The target is a bacterial ArsR family transcriptional regulator.

Target sequence: MFAAMGTESRLRIMQRLLASHPQGLVVGEIQAALGLSGSNLSHHLDKLRIEGLVRVEREGTFLRYRANAAALQQLLAFLYAECCSRSTAVNPRAILKLNK

Starting minibinder sequence: SEEERRLKESARFYLDVAEEFAKVMMKRAAESSEEDAAERFRKYAEDLAVFRAFKEIVDEMEPGSPDFPSRRRFVRRFREKRRAEA

In silico complex, binder last:
């Protein structure tokens, strides 16, 4: 329901910020791209900021949001470890790397 | 349960974000002239493949099922799926 729509909105925000990384986007640009109300957008940006996935910087009267690349690299490492922390040895990835 | 549904949705969300980041990093490595660009490309391509397989496992989880996995069981099922596909 709303949780599912909220998750999709947060993903769309992340997609836009990742596409514009490292420059990021000011709030007005995000709002225009996604068609979200100002209060709805502010709510999602706050959740992403509290989770550490984005950072905000004041540029005069505007707020610029950027994807937090360091936090995302930590997320990738965490998810990889959760999937493959006990990788024992042989895996097809080594073969794939040789064929590339 | 509603908590299990939220856990599944949260896991899916983080994996979707991780996939998007890996794609961006692959694109940048492909455009880079840095000496380790090819290694970085292959690293993120591997991450992308891992995250996609992980999402298939998450999508198979049924909230409310008596066998809805804990985080550790979740990782074990992922390893079994990867081994079968290799």
């Amino acid at each position: 329901m709303f949780a599912a729509m909220g998750t999709e909105s947060r993903l769309r925000i992340m997609q836009r910020l990742l596409a514009s990384h490292p420059q990021g986007l000011v709030v007005g640009e995000i709002q225009a791209a996604l068609g979200l109300s100002g209060s709805n957008l502010s709510h999602h940006l706050d959740k992403l900021r509290i989770e550490g996935l984005v950072r905000v910087e004041r540029e005069g009267t505007f707020l610029r949001y950027r994807a937090n690349a360091a936090a995302l690299q930590q997320l990738l490492a965490f998810l990889y470890a959760e999937c493959c922390s006990r990788s024992t040895a042989v895996n097809p990835r080594a073969i794939l790397k040789l064929n590339k | 349960s509603e908590e299990e549904r939220r856990l599944k949705e949260s896991a899916r969300f983080y994996l979707d974000v991780a996939e998007e980041f890996a794609k961006v990093m692959m694109k940048r490595a492909a455009e880079s002239s840095e000496e380790d660009a090819a290694e970085r490309f292959r690293k993120y391509a591997e991450d992308l493949a891992v995250f996609r397989a992980f999402k298939e496992i998450v999508d198979e989880m049924e909230p409310g099922s008596p066998d809805f996995p804990s985080r550790r069981r979740f990782v074990r099922r992922f390893r079994e799926k990867r081994r079968a596909e290799a």

All structures and binding changes here are computed predictions, not measurements.

How does V17K + F21N in the binder affect complex formation?

Result: Complex formation is predicted to be disfavoured. In the starting binder's first helix, V17 rests on target M14, and F21 on target L18, L72, Q73 and L76. The candidate cannot be placed reliably, probably because charged and polar side chains suit this greasy patch poorly. The starting design remains the baseline.

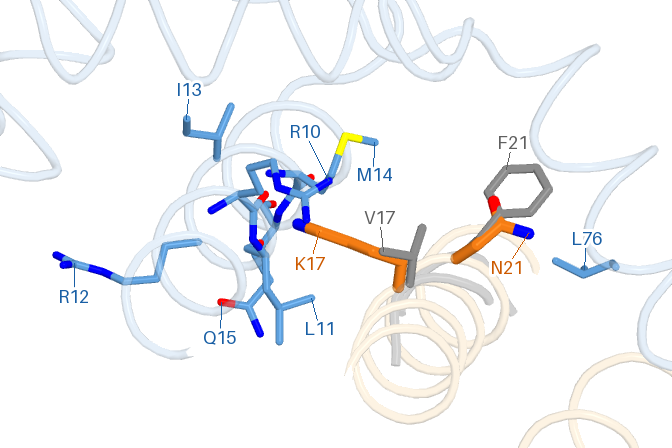
V17K + F21N is laid onto the earlier pose by target R10, L11, R12, I13, M14, Q15 and L76, with old side chains gray, new ones orange and target residues blue. These views use one predicted model apiece and draw its polar contacts as dashes; the description keeps to bonds found in a majority of the models.

What does V24F + F74S do to the strength of the complex?

Result: It is predicted to strengthen it. In the binder's first helix, the larger F24 keeps valine's contact with target L18 and also reaches target H21. In the third helix, S74 hydrogen-bonds to target E82, where phenylalanine had no stable partner. The pose shifts, moving binder V17 from target M14 to L75 and costing binder A18 and R28 a contact apiece. Neither edit can be credited alone, and both enter the baseline.

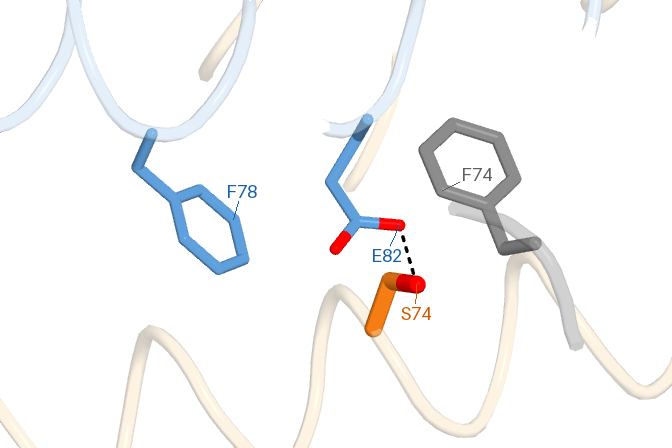
F74S is shown by target F78 and E82, with the old binder laid onto the new pose.

Suppose F13D + Y14L were introduced. What would happen to binding?

Result: It is expected to weaken greatly. In the baseline's first helix, F13 lies against target R10, L11 and L53, while Y14 touches target L75 and hydrogen-bonds to target E51. The candidate has no dependable pose. Aspartate is costly to bury and leucine lacks tyrosine's hydroxyl, so either could be responsible. Both are dropped.

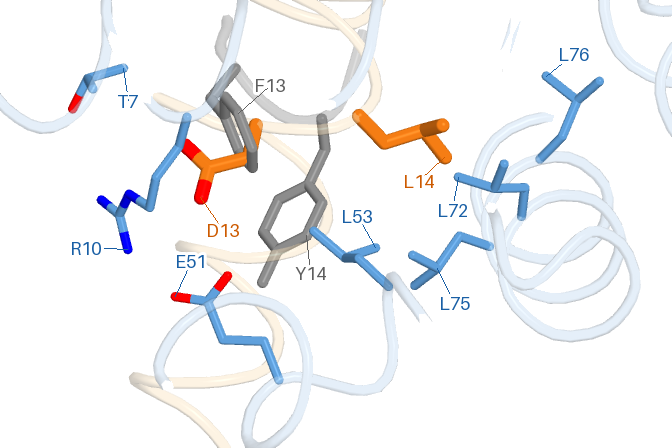
F13D + Y14L is shown among target T7, R10, E51, L53 and L75.

How does complex formation respond to E85R?

Result: It is predicted to be essentially unaffected. In the binder's third helix, E85 only grazes target Q74, whereas arginine hydrogen-bonds to it. However, the pose shifts and binder R82 loses its contacts with target A71 and Q74, which may cancel the gain. The baseline stands.

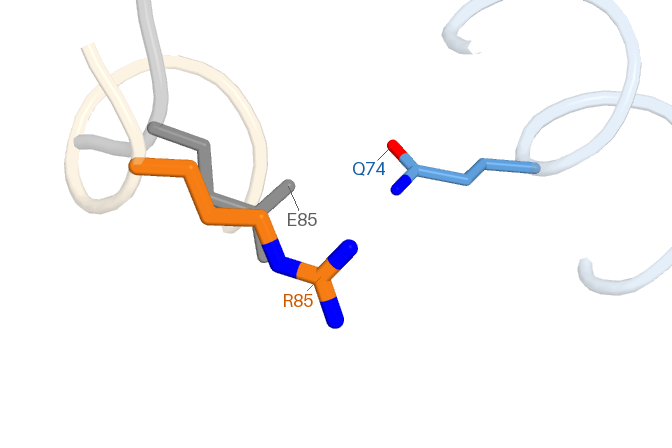
E85R is shown by target Q74, with the old binder laid onto the new pose.

What does R82L do to the strength of the complex?

Result: It strengthens the modelled complex. This third-helix position gives up packing against target A71 and a hydrogen bond to target Q74 for light contact with target E51, G52, L53 and A71. Binder A18 also gains contact with target L75. Leucine may fit this partly nonpolar surface better than a long charged side chain. R82L joins the baseline.

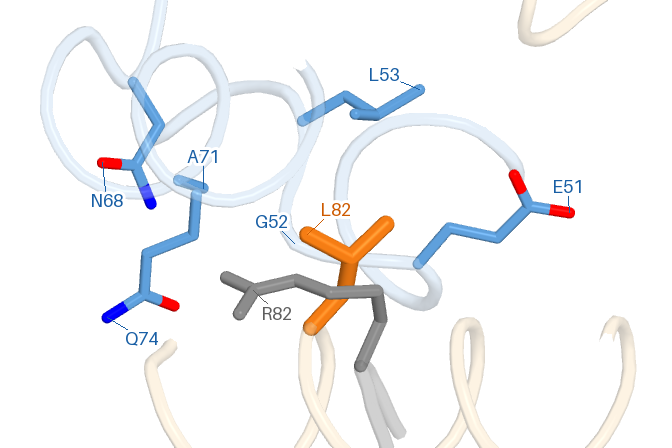
R82L is shown with target E51, G52, L53, N68, A71 and Q74.

Suppose the binder carried F51V. What would happen to binding?

Result: It is expected to improve. F51, in the binder's second helix, presses against target L76, L79 and Y80, while valine only brushes the two leucines. Binder V17 moves from target L75 to M14, and binder A22 and D47 reach target L76, although binder Y14 loses target L75 and binder E46 loses its hydrogen bond to target Y80. Less bulk may let neighbouring residues settle better. F51V is kept.

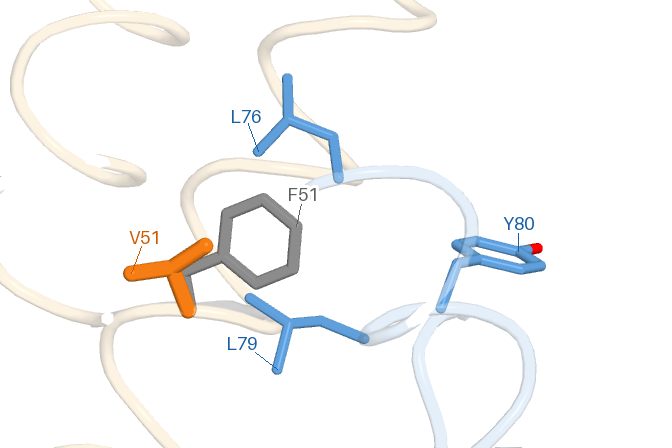
F51V is shown with target L76, L79 and Y80.

What is the outcome of F78I + L82V for complex formation?

Result: It is predicted to stay about the same. In the binder's third helix, position 78 keeps target F78 and exchanges target L75 for L79, while position 82 moves from target A71 to L75. These look like comparable hydrophobic contacts. The baseline is unchanged.

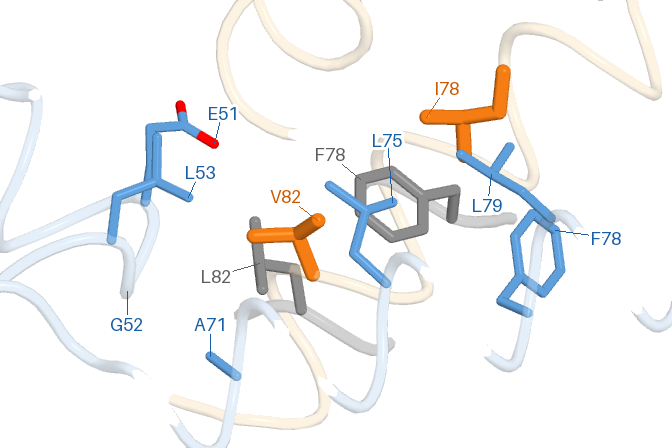
F78I + L82V is shown near target A71, L75, F78 and L79.

What does A49W + A53W do to the strength of the complex?

Result: Nothing notable is predicted. In the binder's second helix, A49 touches target I95 and A53 touches target V90. Neither tryptophan holds a steady contact, so the added bulk appears to buy nothing. Both alanines stay.

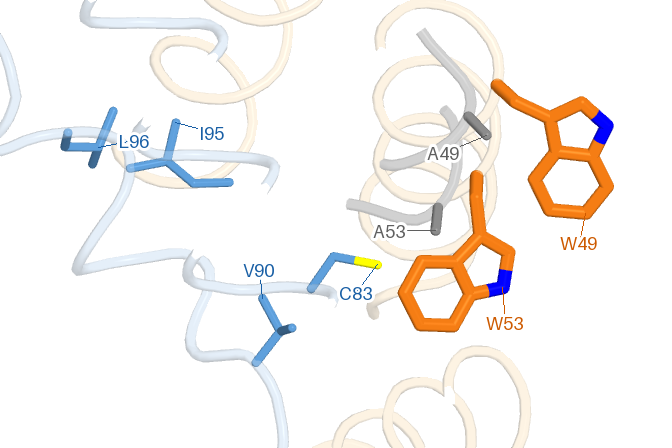
A49W + A53W is shown with target C83, V90, I95 and L96.

Suppose A45W + A86E were introduced. How would binding change?

Result: Little change is expected. Position 45, in the binder's second helix, has no stable target partner before or after. The binder's terminal A86 skims target R49, G52 and R55, and glutamate loses these apparently dispensable contacts. Neither edit is kept.

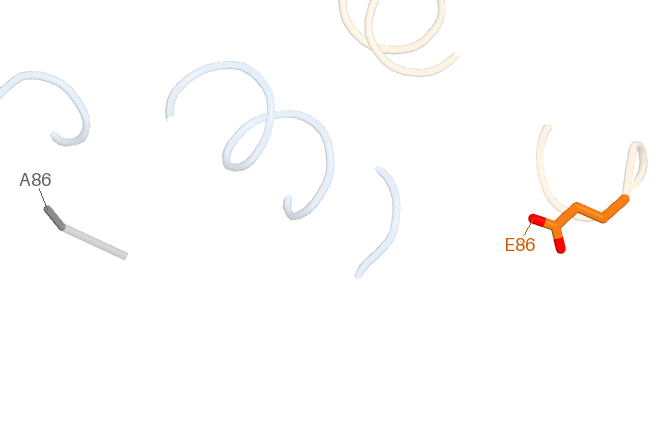
A86E is shown with the old binder laid onto the new pose and no target residue near enough to draw.

How does Y14R + V17W affect complex formation?

Result: Complex formation is predicted to be strongly disfavoured. In the baseline's first helix, Y14 hydrogen-bonds to target E51 and leans on target L53, while V17 meets target M14. No reliable pose emerges for the candidate. Arginine may be a poor substitute for the aromatic ring, or tryptophan may crowd the space valine fills. The baseline stands.

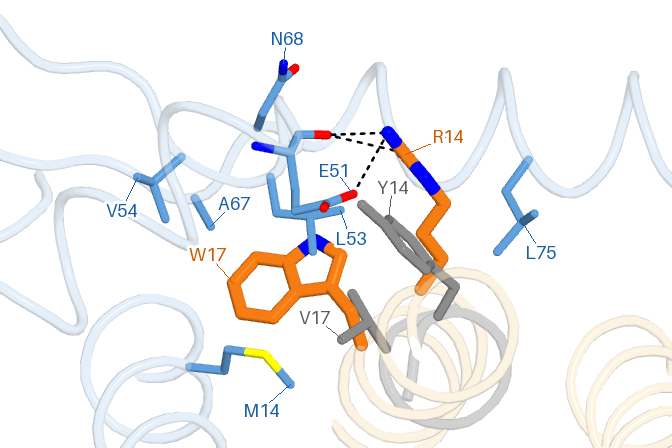
Y14R + V17W is shown among target M14, E51, L53 and L75.

What does F78I + R83H do to the strength of the complex?

Result: Its computed strength hardly changes. In the binder's third helix, R83 forms a salt bridge with target E51, which histidine loses. The pose shifts, and binder position 78 leaves target L75 and F78 for target C83, which binder L82 also reaches. The new packing may offset the losses. The candidate is set aside.

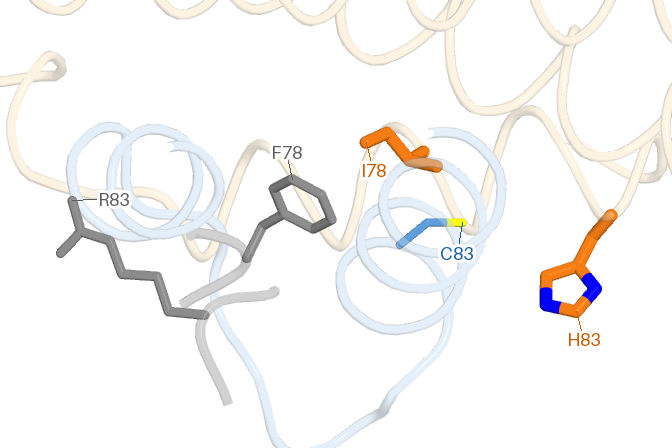
F78I + R83H is shown by target C83, with the old binder laid onto the new pose.

Suppose the binder carried E85A. What would happen to binding?

Result: It is expected to change very little. Binder E85 hydrogen-bonds to target Q74 in this baseline, while alanine, in a shifted pose, scarcely reaches it. The bond seems to contribute little, perhaps because water competes for it. E85 stays.

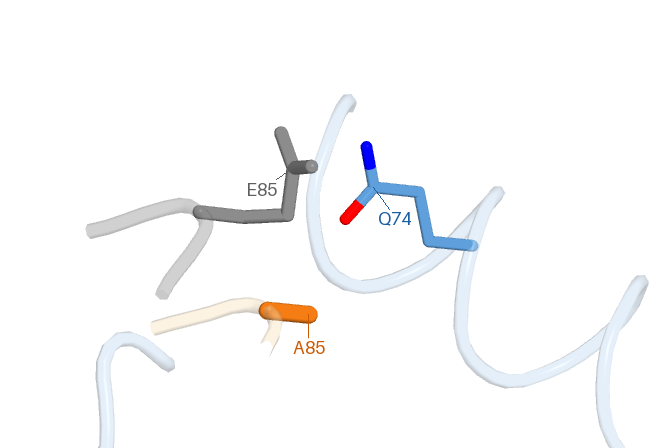
E85A is shown with target Q74.

How does F78I alone affect complex formation?

Result: It is predicted to leave it about the same. The binder's aromatic ring lies against target L75 and F78, whereas isoleucine meets target C83, apparently an even trade of nonpolar contacts. The baseline is unchanged.

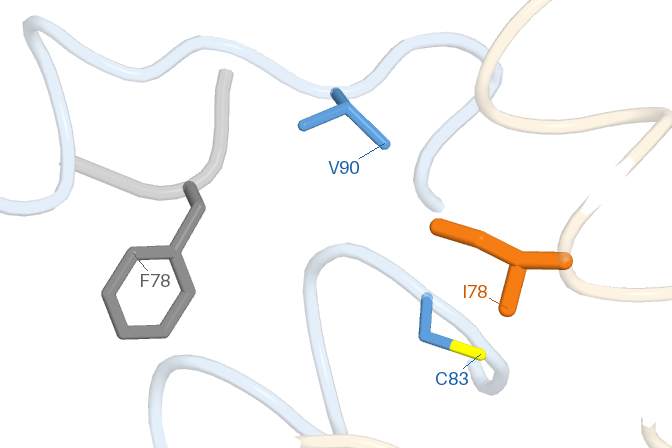
F78I is shown by target C83 and V90, with the old binder laid onto the new pose.

What does R71L + F78I do to the strength of the complex?

Result: It is predicted to strengthen it. Here binder I78 retains target L75 and F78. Binder S74 and K81 also reach target F78, and binder E85 gains a backbone hydrogen bond with target N68, while binder F13, Y14 and V50 lose some packing. Since F78I alone is neutral, R71L appears to make the difference, at least alongside it. Yet this third-helix position has no steady target contact before or after, so its own contacts do not explain why. Both edits enter the baseline.

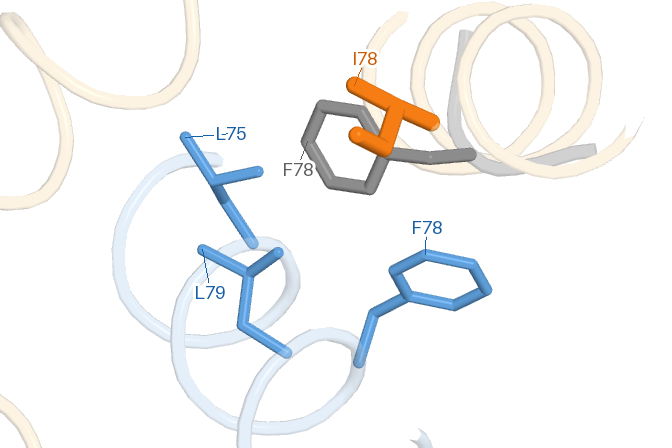
F78I is shown with target L75, F78 and L79.

Suppose F24Y were introduced. How would binding change?

Result: Hardly any change is expected. Either ring at binder position 24 sits against target L18 and H21, and the hydroxyl seems to add little. Binder V50 picks up target L79 without evident benefit. F24 stays.

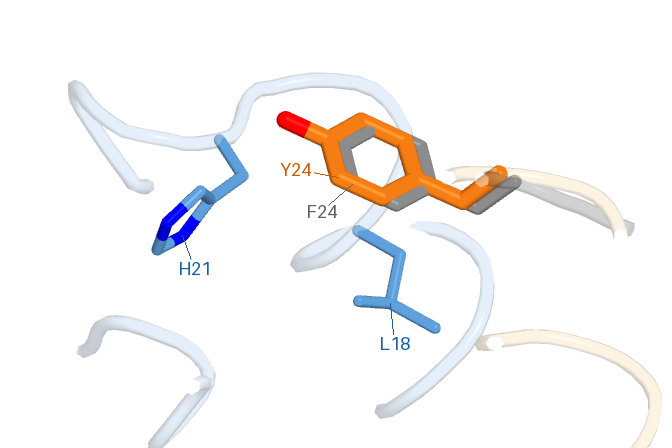
F24Y is shown with target L18 and H21.

What is the outcome of F21Y + D47S for complex formation?

Result: It is predicted to be largely unaffected. Binder Y21 keeps target L72, Q73 and L76 and adds a hydrogen bond to that glutamine, perhaps balancing the loss of target L18 and A69. In the binder's second helix, position 47 touches target L76 either way. Neither edit is kept.

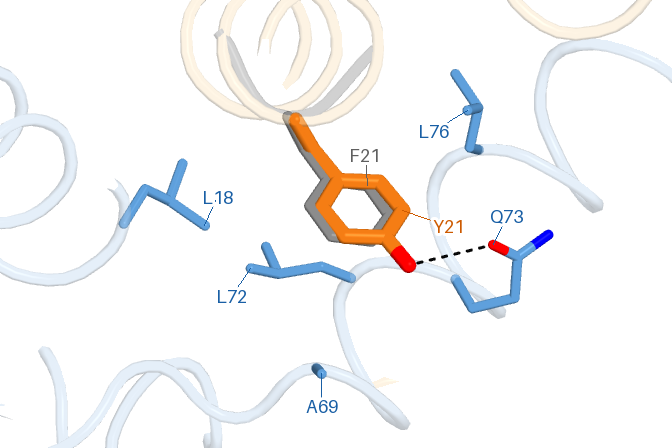
F21Y is shown with target L18, A69, L72, Q73 and L76.

What does R83V + E85Y do to the strength of the complex?

Result: Nothing notable is predicted. Binder V83 touches target E51, as arginine does in this baseline. Binder Y85 keeps glutamate's contacts with target N68, A70, A71 and Q74, trading a backbone hydrogen bond with target R55 for a bond to target Q74. Binder V50 and F54 gain target L79 and I95, respectively, to no clear effect. The baseline stands.

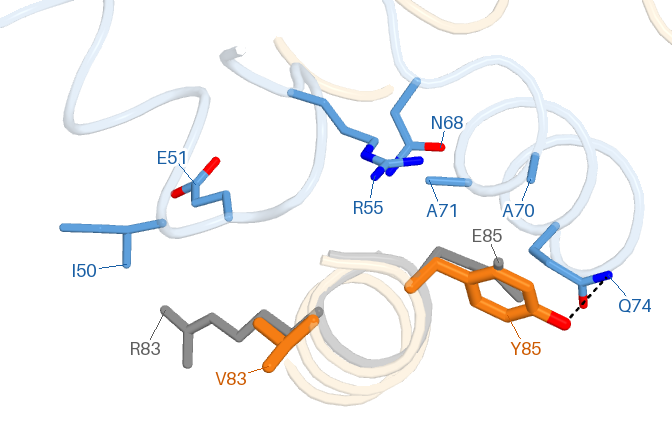
R83V + E85Y is shown among target E51, R55, N68, A70, A71 and Q74.

The best design overall carries V24F + F51V + R71L + F74S + F78I + R82L. It is predicted to bind far better than the start, with a confidently modelled interface.

Final sequence: SEEERRLKESARFYLDVAEEFAKFMMKRAAESSEEDAAERFRKYAEDLAVVRAFKEIVDEMEPGSPDFPSLRRSVRRIREKLRAEA

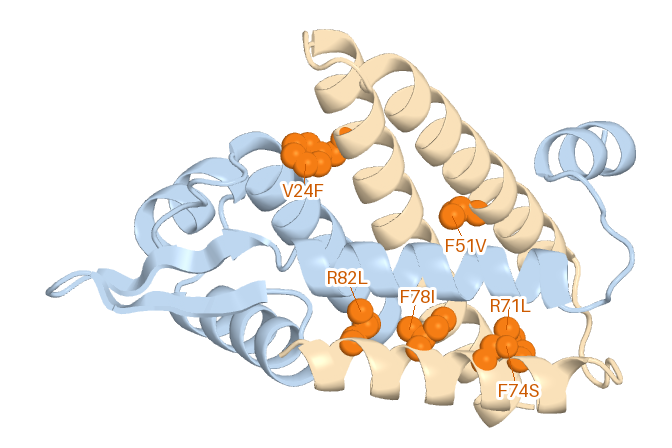
The whole final complex is shown with the target pale blue, the binder pale orange and side chains that differ from the start as orange spheres.

The predictions favour a binder that covers this target's leucine-rich helices with well-fitted nonpolar side chains. On the binder's first helix, that means aromatic F13 against target L11 and L53, Y14 hydrogen-bonding to target E51, and compact V17 against target M14. Phenylalanine or tyrosine serves at binder position 21, by target L72 and L76, and at 24, by target L18 and H21. On the second helix, binder V50 and F54 cover the area around target C83, and valine is preferred to phenylalanine at 51.

On the third helix, the predictions favour leucine over arginine at 82, near target L53 and A71. They also favour binder S74 and I78 against target F78, with binder L71 off the interface, though each of these three helps as part of a paired edit. The changes tried at binder positions 45, 49, 53, 83, 85 and 86 bring no predicted gain. The main thing to avoid is disrupting binder positions 13, 14, 17 and 21 with charge or very different shapes: every pair of edits that puts a charge there weakens predicted binding.